# Side-chain swaps in a nanobody designed against IscX

The target is the Fe-S assembly protein IscX from Chloroflexota.

Target sequence: MSINPPANSLYWEATYAIARCLRETYPEMDVETVGFGQLLELVTALPGFADDPALANEAILNDILREWFEETHNE

Starting nanobody (VHH), with residues numbered sequentially along each chain: QVQLQESGGGLVQPGGSLRLSCSASGSVLNIHIMGWYRQALGKQRELVANIGLFGIIKYIDSVKGRFTISRDNAKNMVYLQMNSLKPEDTAVYFCNALADTSIGTLELEEYWGQGTQVTVSS

Here is the predicted structure of the unmutated complex.
């Protein structure tokens, strides 16, 4: 992510925004190889991420991963 | 269970350096994120730096270029090298670990150390 907007902080519920940031930050990542543990680390490290890492769960991570996969394949 | 032990805090002059260490002991498998938070008197605890198993690192802006986080996964150790210390860095520094406690499903538990005092004063 090349921008750091404090007014648009990312929380776990914003799964499509998180996925967009992941695509922008890791454009060459093979999303199909990303496990939930790795995804937790990638999301937590995003510049705009402001939520509690401990509140992650598989449903949220799955939603993020699915959105990220779909954005990667929208071409 | 899991215990976190910090060391390396102390009193240092402005511009000085300190190296904090934290060891994780007990049943410490699958620790995804280890890191440091700090809490100054009368303020809320804030993130300083995190480092993941895959080497993914995050710093808050006020410490970038001055602090370096590193991790030894084989020993379950995390380190914070603090250079060019300022009075504003004065705080209790807490080690933090976020671990998965379940095989097959992601069940996260957060662990905290007791904290180590860092004081930057002339």
């Amino acid at each position: 992510m090349s921008i750091n907007p404090p007014a648009n902080s990312l929380y776990w519920e914003a799964t499509y925004a998180i996925a967009r940031c992941l695509r922008e930050t890791y454009p060459e990542m093979d999303v199909e190889t990303v496990g939930f543990g790795q995804l937790l680390e990638l999301v937590t490290a995003l510049p705009g991420f402001a939520d509690d890492p401990a509140l992650a769960n598989e449903a949220i991570l799955n939603d993020i991963l699915r959105e990220w996969f779909e954005e990667t394949h929208n071409e | 269970q899991v215990q976190l032990q910090e060391s390396g805090g102390g009193l240092v002059q402005p511009g000085g350096s300190l190296r904090l260490s934290c060891s994780a002991s007990g049943s410490v498998l699958n620790i995804h994120i280890m890191g440091w938070y700090r809490q100054a008197l009368g303020k809320q605890r804030e993130l300083v730096a995190n480092i993941g198993l895959f080497g993914i690192i995050k710093y808050i802006d006020s410490v970038k270029g001055r602090f370096t986080i590193s991790r030894d996964n084989a020993k379950n150790m995390v380190y914070l090298q603090m250079n060019s210390l300022k009075p504003e860095d004065t705080a209790v520094y807490f080690c933090n670990a976020l671990a998965d406690t379940s095989i097959g499903t992601l069940e996260l538990e957060e662990y905290w150390g007791q904290g180590t005092q860092v004081t930057v004063s002339s």

All structures and outcomes are computed rather than measured, with each effect reflecting how a predicted interface is rated.

## Step 1: G52N

The swap G52N in the binder's CDR2 is a predicted loss. G52 only grazes target E41, and with asparagine there the nanobody cannot be placed reliably. The position may lack room for a side chain. The starting design remains the parent sequence.

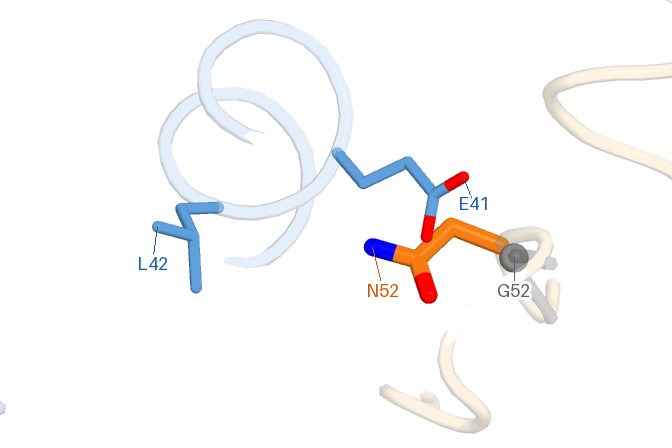
G52N is laid onto the parent pose near target E41 and L42, with the old side chain gray, the new one orange and target residues blue. Throughout, dashed lines are the polar contacts of just the one model drawn; the text counts only contacts that most of the models share.

## Step 2: L106D

In CDR3, L106D is predicted to be harmful. The leucine rests against target E58 and makes a backbone hydrogen bond to it. The aspartate has neither contact and lies near target E41, so charge repulsion probably adds to the cost of lost packing.

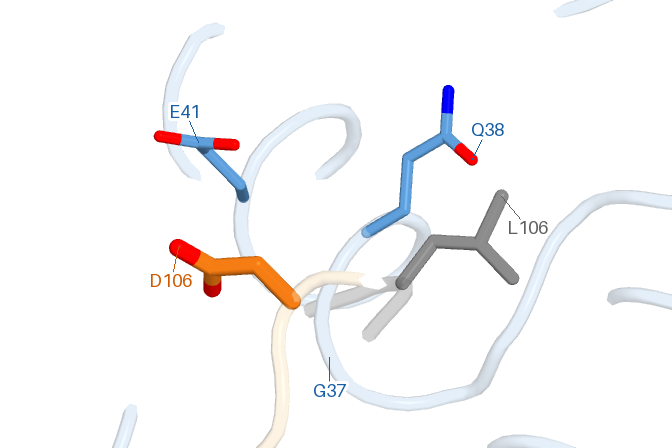
L106D is shown near target G37, Q38 and E41, with the parent laid onto the new pose.

## Step 3: F54K/K58R/G104P

Together, F54K/K58R/G104P give a predicted loss. In the parent sequence, F54 lies against target Q38 and E41, while K58 hydrogen-bonds to the target backbone at L46 and F49. The variant docks differently: K54 forms a salt bridge with target D63, R58 pairs with target E13 and D51, and P104 meets target Y16. The new charge pairs apparently do not make up for the original contacts.

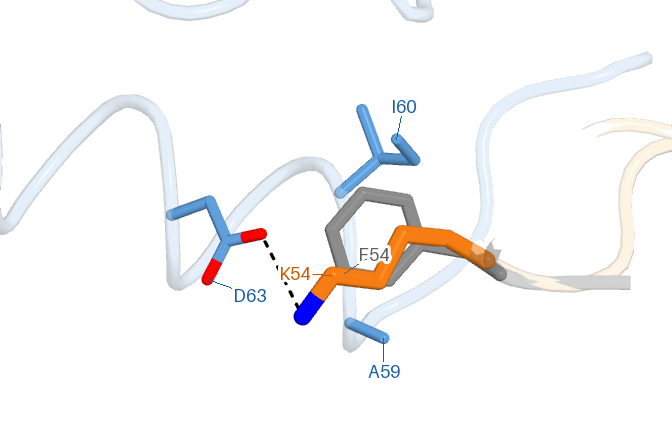
F54K is shown near target A59, I60 and D63, with the parent laid onto the new pose.

## Step 4: L108T

A predicted loss follows from L108T in CDR3. The leucine sits against target L40 and A56. With threonine the pose shifts, and both T108 and binder H32 contact target G35. A short, polar side chain probably covers the nonpolar patch around target L40 poorly.

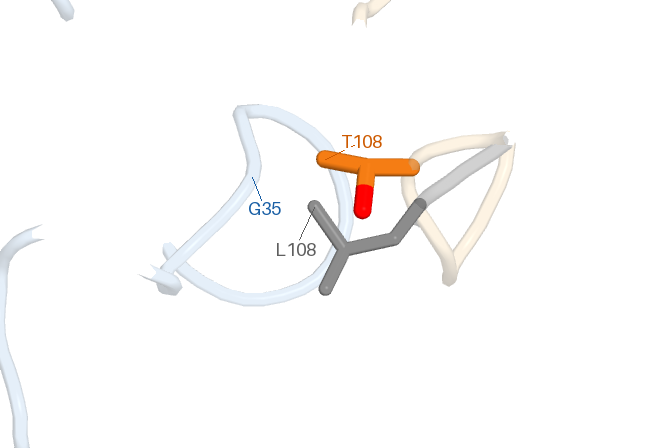
L108T is shown beside target G35, with the parent laid onto the new pose.

## Step 5: E110S

The CDR3 swap E110S is a predicted gain and enters the parent sequence. E110 contacts target A54 but brings its negative charge close to target D52. Serine only brushes A54, and the pose shifts. Relief of repulsion plausibly outweighs the reduced packing.

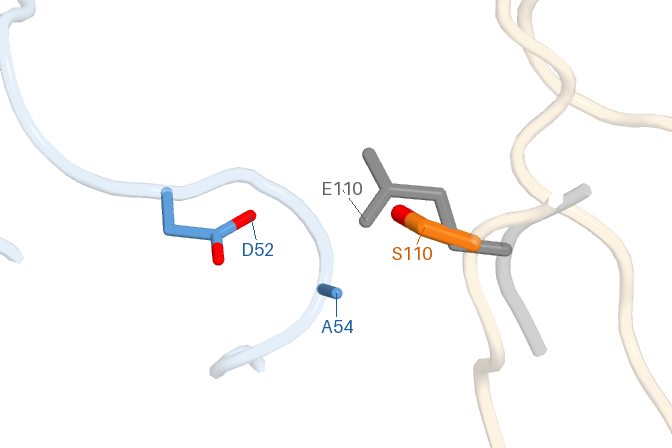
E110S is shown with target D52 and A54.

## Step 6: G52W/I57L/L106W

The combination G52W/I57L/L106W is predicted to be very harmful. Binder G52 and I57 lightly touch target E41 and A45, respectively, while L106 engages target E58. The variant has no dependable pose. Two bulky tryptophans may crowd the interface, though no single swap can be blamed.

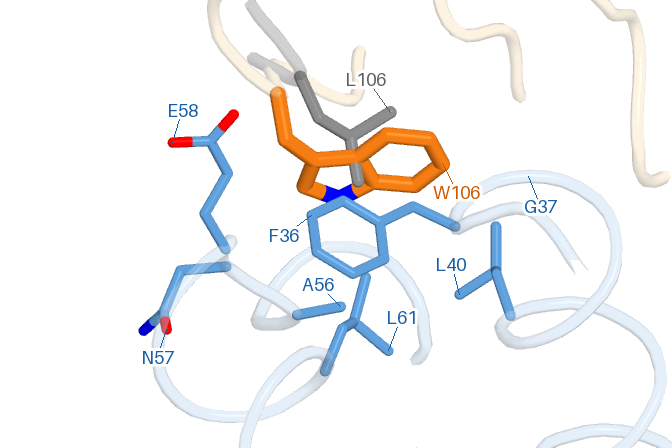
L106W is shown among target residues including F36, L40, E58 and L61.

## Step 7: K58N

In CDR2, K58N brings a predicted loss. Lysine lies along target A45 and hydrogen-bonds to the backbone of target L46 and F49. Asparagine merely skims target T44 and A45. It can also donate hydrogen bonds, but is probably too short to reach these partners.

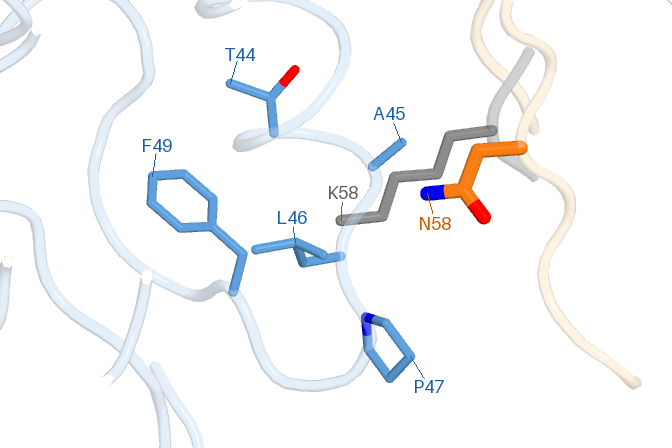
K58N is shown with target T44, A45, L46, P47 and F49.

## Step 8: G55D/I56W/S110N

With G55D/I56W/S110N, the predicted loss is large. Binder I56 normally fits against target E41 and L42, whereas G55 and S110 make marginal contacts. No reliable pose emerges for the variant. An aspartate near target E41 and an oversized residue at binder position 56 are both possible causes.

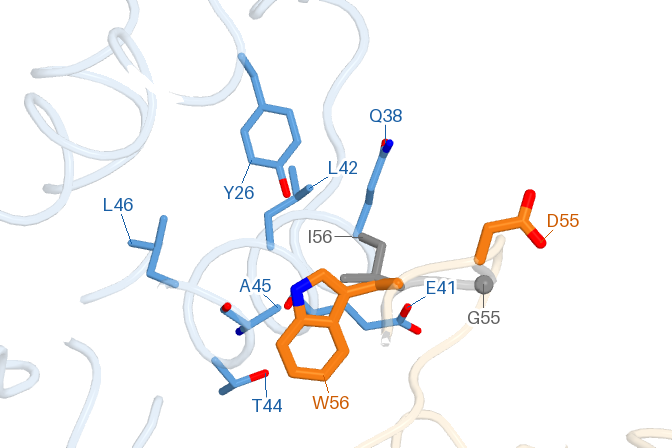
I56W and G55D are laid onto the parent pose near target residues including E41, L42 and A45.

## Step 9: I56T

On its own, I56T is predicted to be harmless, with no clear gain. Threonine, branched like isoleucine, preserves the CDR2 packing against target E41 and L42 and adds a hydrogen bond to E41. That bond may offset the smaller nonpolar surface. The parent sequence keeps I56.

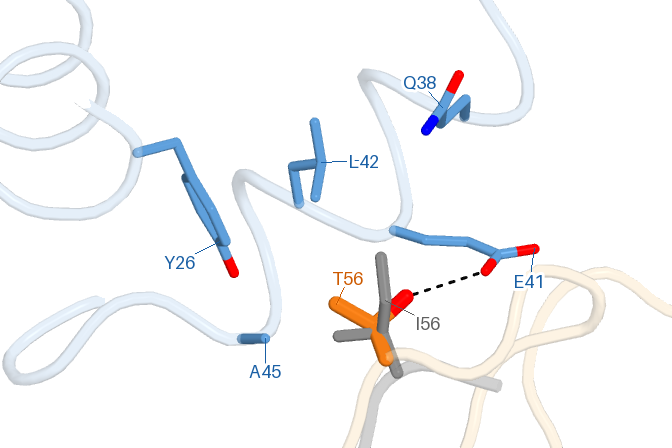
I56T is shown with target Y26, Q38, E41, L42 and A45.

## Step 10: F54P/L98N/L106I

The swaps F54P/L98N/L106I produce a large predicted loss. In the parent sequence, F54 makes a backbone hydrogen bond to target E41, L98 covers target L40, P53 and A54, and L106 meets target E58. The variant's placement is uncertain. Proline lacks a backbone NH to donate and asparagine is a poor match for nonpolar surface, so either could contribute.

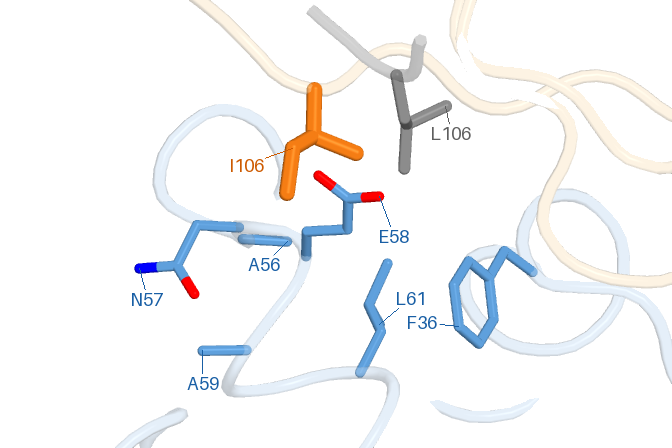
L106I is shown among target residues including F36, E58 and L61.

## Step 11: L53T/G104A/L108F

The set L53T/G104A/L108F is predicted to be helpful, and all three swaps join the parent sequence. T53 keeps the backbone hydrogen bond to target E41 and adds one from its side chain. Where L108 contacts target L40 and A54 in the preceding parent, F108 spans L40, A56 and L61. A104 has no consistent target contact.

Elsewhere, binder L106 gains contact with target F36 but loses its backbone bond to E58, and binder F54 leaves target G37. Fuller nonpolar coverage and the added hydrogen bond are plausible benefits, but neither is isolated.

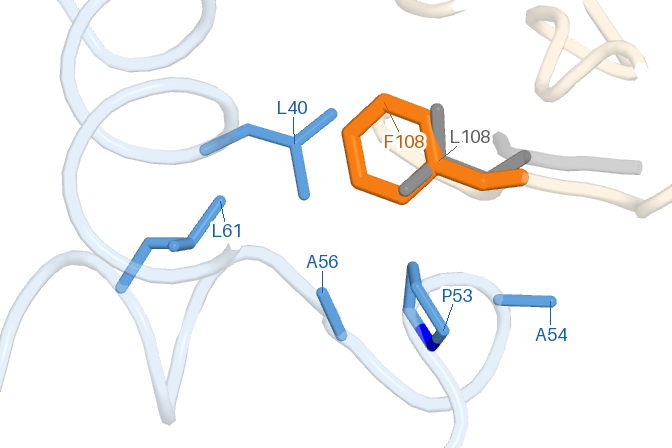
L108F is shown with target L40, P53, A54, A56 and L61.

## Step 12: T53Y/F54Y/G55F

In CDR2, T53Y/F54Y/G55F is predicted to be neutral and is not carried forward. Y53 loses the side-chain hydrogen bond to target E41 but retains the backbone one. Y54 reproduces the contacts with target Q38 and E41, and F55 hardly meets the target. This turn seems to tolerate rings because its backbone does much of the bonding.

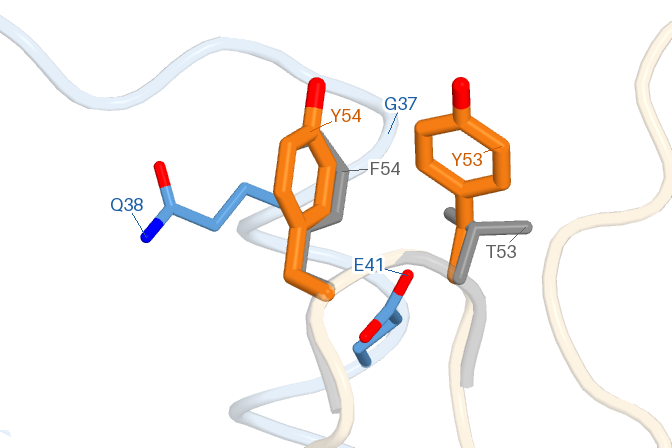
F54Y and T53Y are shown with target G37, Q38 and E41.

## Step 13: F108Y

Adding a hydroxyl through F108Y is a predicted loss. The ring still contacts target L40 and L61, but gives up A56 and meets F36 and G37. In this parent sequence, accommodating the hydroxyl may move the ring to a less favorable position.

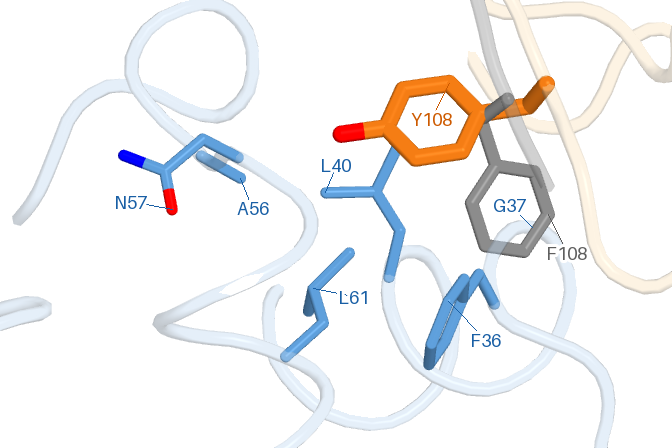
F108Y is shown near target F36, G37, L40, A56 and L61, with the parent laid onto the new pose.

## Step 14: N50M/I56D/S110G

A large predicted loss accompanies N50M/I56D/S110G. M50 packs against target T44 and P53, where asparagine only grazes T44, and G110 makes no lasting contact. D56 gives up the isoleucine's packing against target E41 and L42, touching A45 and placing its charge near E41. The pose shifts, and binder F54 loses its contact with target Q38 and its backbone bond to E41. Repulsion may be displacing CDR2, although the other swaps could contribute.

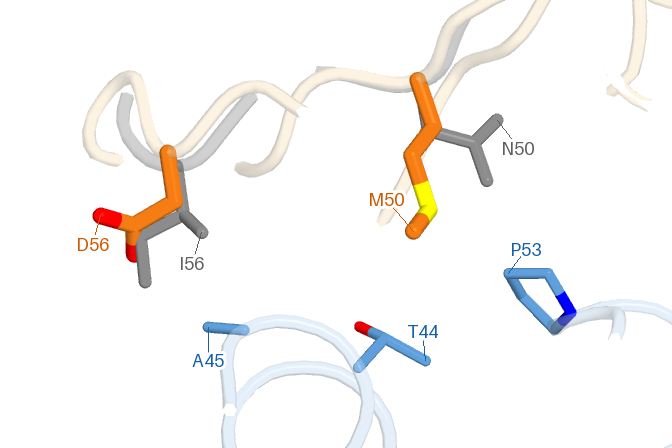
I56D and N50M are shown near target T44, A45 and P53, with the parent laid onto the new pose.

## Step 15: I56T/K58N/E109Y

Combined, I56T/K58N/E109Y are predicted to be strongly harmful. T56 now only brushes target E41 and A45, N58 lacks the lysine's bonds to the target backbone, and Y109 finds no steady partner. Binder T53 also loses its side-chain bond to target E41. I56T is harmless alone in an earlier parent sequence, so its tolerance may depend on K58 holding the loop in place.

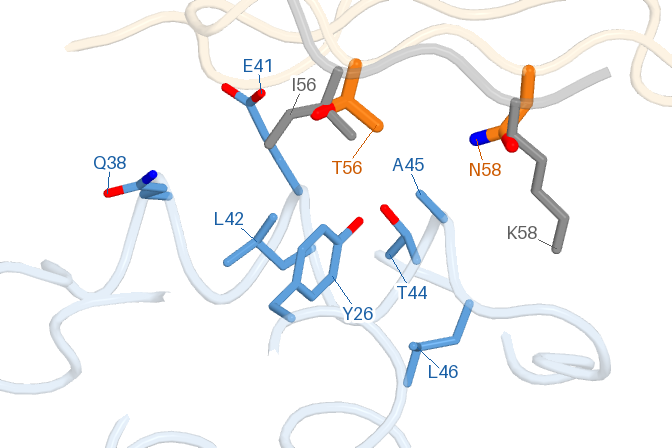
I56T and K58N are shown with target residues including E41, L42, A45 and L46.

## Step 16: K58I

The swap K58I gives a predicted loss. Isoleucine keeps the contact with target A45, but loses P47 and the hydrogen bonds to L46 and F49. Together with K58N, this suggests that the site favors both the length and the amino group of lysine.

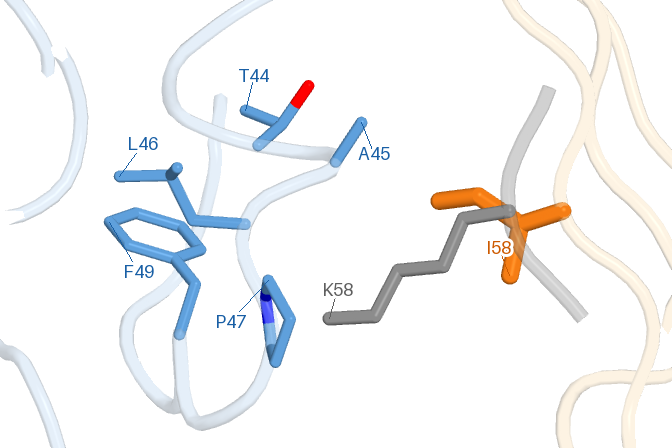
K58I is shown with target T44, A45, L46, P47 and F49.

## Step 17: I56V/L106I/F108S

For I56V/L106I/F108S, the prediction is a large loss. V56 retains target E41 but no longer reaches L42. I106 preserves the packing against target F36 and E58 and restores a backbone bond to E58. S108 abandons target L40, A56 and L61. Uncovering that patch is the likeliest cause, consistent with L108T, though the shorter valine may add to it.

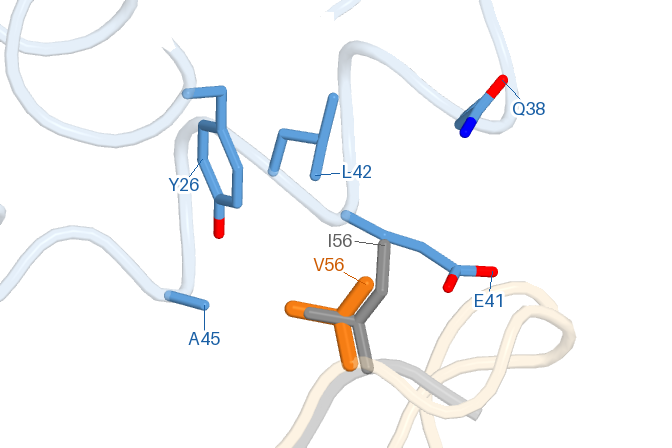
I56V is shown with target Y26, Q38, E41, L42 and A45.

## Step 18: T53N/L106I/F108Y

The combination T53N/L106I/F108Y is a predicted gain and is carried forward. N53 keeps only the backbone bond to target E41, and I106 contacts target F36 and E58 as the leucine does. Y108 covers target L40, A56 and L61, retaining the A56 contact that is lost with F108Y alone.

The accompanying swaps may let the tyrosine sit where phenylalanine does. The contacts do not explain the gain itself, but the step shows that a swap predicted to be harmful alone can belong to a helpful set.

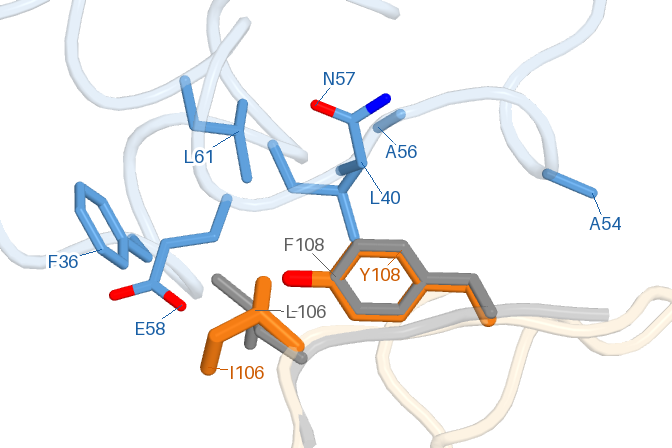
F108Y and L106I are shown with target residues including F36, L40, A56, E58 and L61.

## The resulting design: L53N/G104A/L106I/L108Y/E110S

The best design overall comes from step 18 and builds on steps 5 and 11. It represents a large predicted gain over the start, and its interface is modelled with confidence.

Final sequence: QVQLQESGGGLVQPGGSLRLSCSASGSVLNIHIMGWYRQALGKQRELVANIGNFGIIKYIDSVKGRFTISRDNAKNMVYLQMNSLKPEDTAVYFCNALADTSIATIEYESYWGQGTQVTVSS

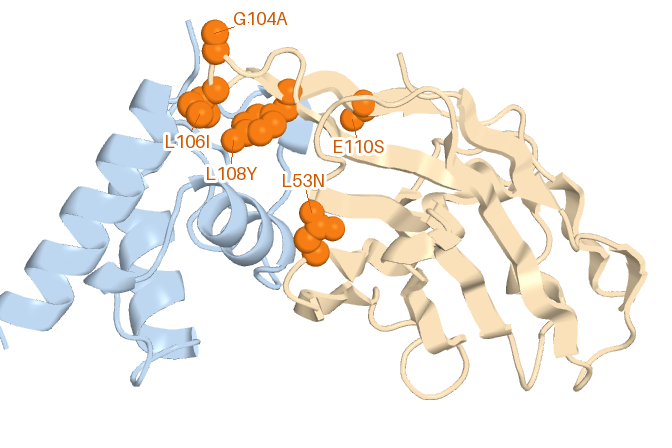
The whole final complex shows the target in pale blue and the binder in pale orange, with side chains that differ from the start as orange spheres.

## What the predictions favor against IscX

In CDR3, the predictions favor broad nonpolar coverage around target L40. Binder position 108 does best with an aromatic ring spanning target L40, A56 and L61, either phenylalanine or, with suitable accompanying swaps, tyrosine. Alongside it, binder L98 covers target L40, P53 and A54, and leucine or isoleucine at 106 meets target F36 and E58.

In CDR2, they favor backbone hydrogen bonds from positions 53 and 54 to target E41. Position 53 accepts varied side chains, while phenylalanine or tyrosine suits 54. Isoleucine at 56 covers target E41 and L42, with threonine tolerated as a single swap. Lysine at 58, which reaches the backbone of target L46 and F49, is preferred to asparagine or isoleucine, and glycine is the safest choice at 52.

The predictions disfavor acidic binder residues near target E41 or D52, and prefer neutral serine to glutamate at binder position 110. Adding positive charge is not sufficient, since new salt bridges can come with a different, poorer pose. Small polar residues at 108 are also best avoided, as are swaps that break the backbone bonds between CDR2 and the target.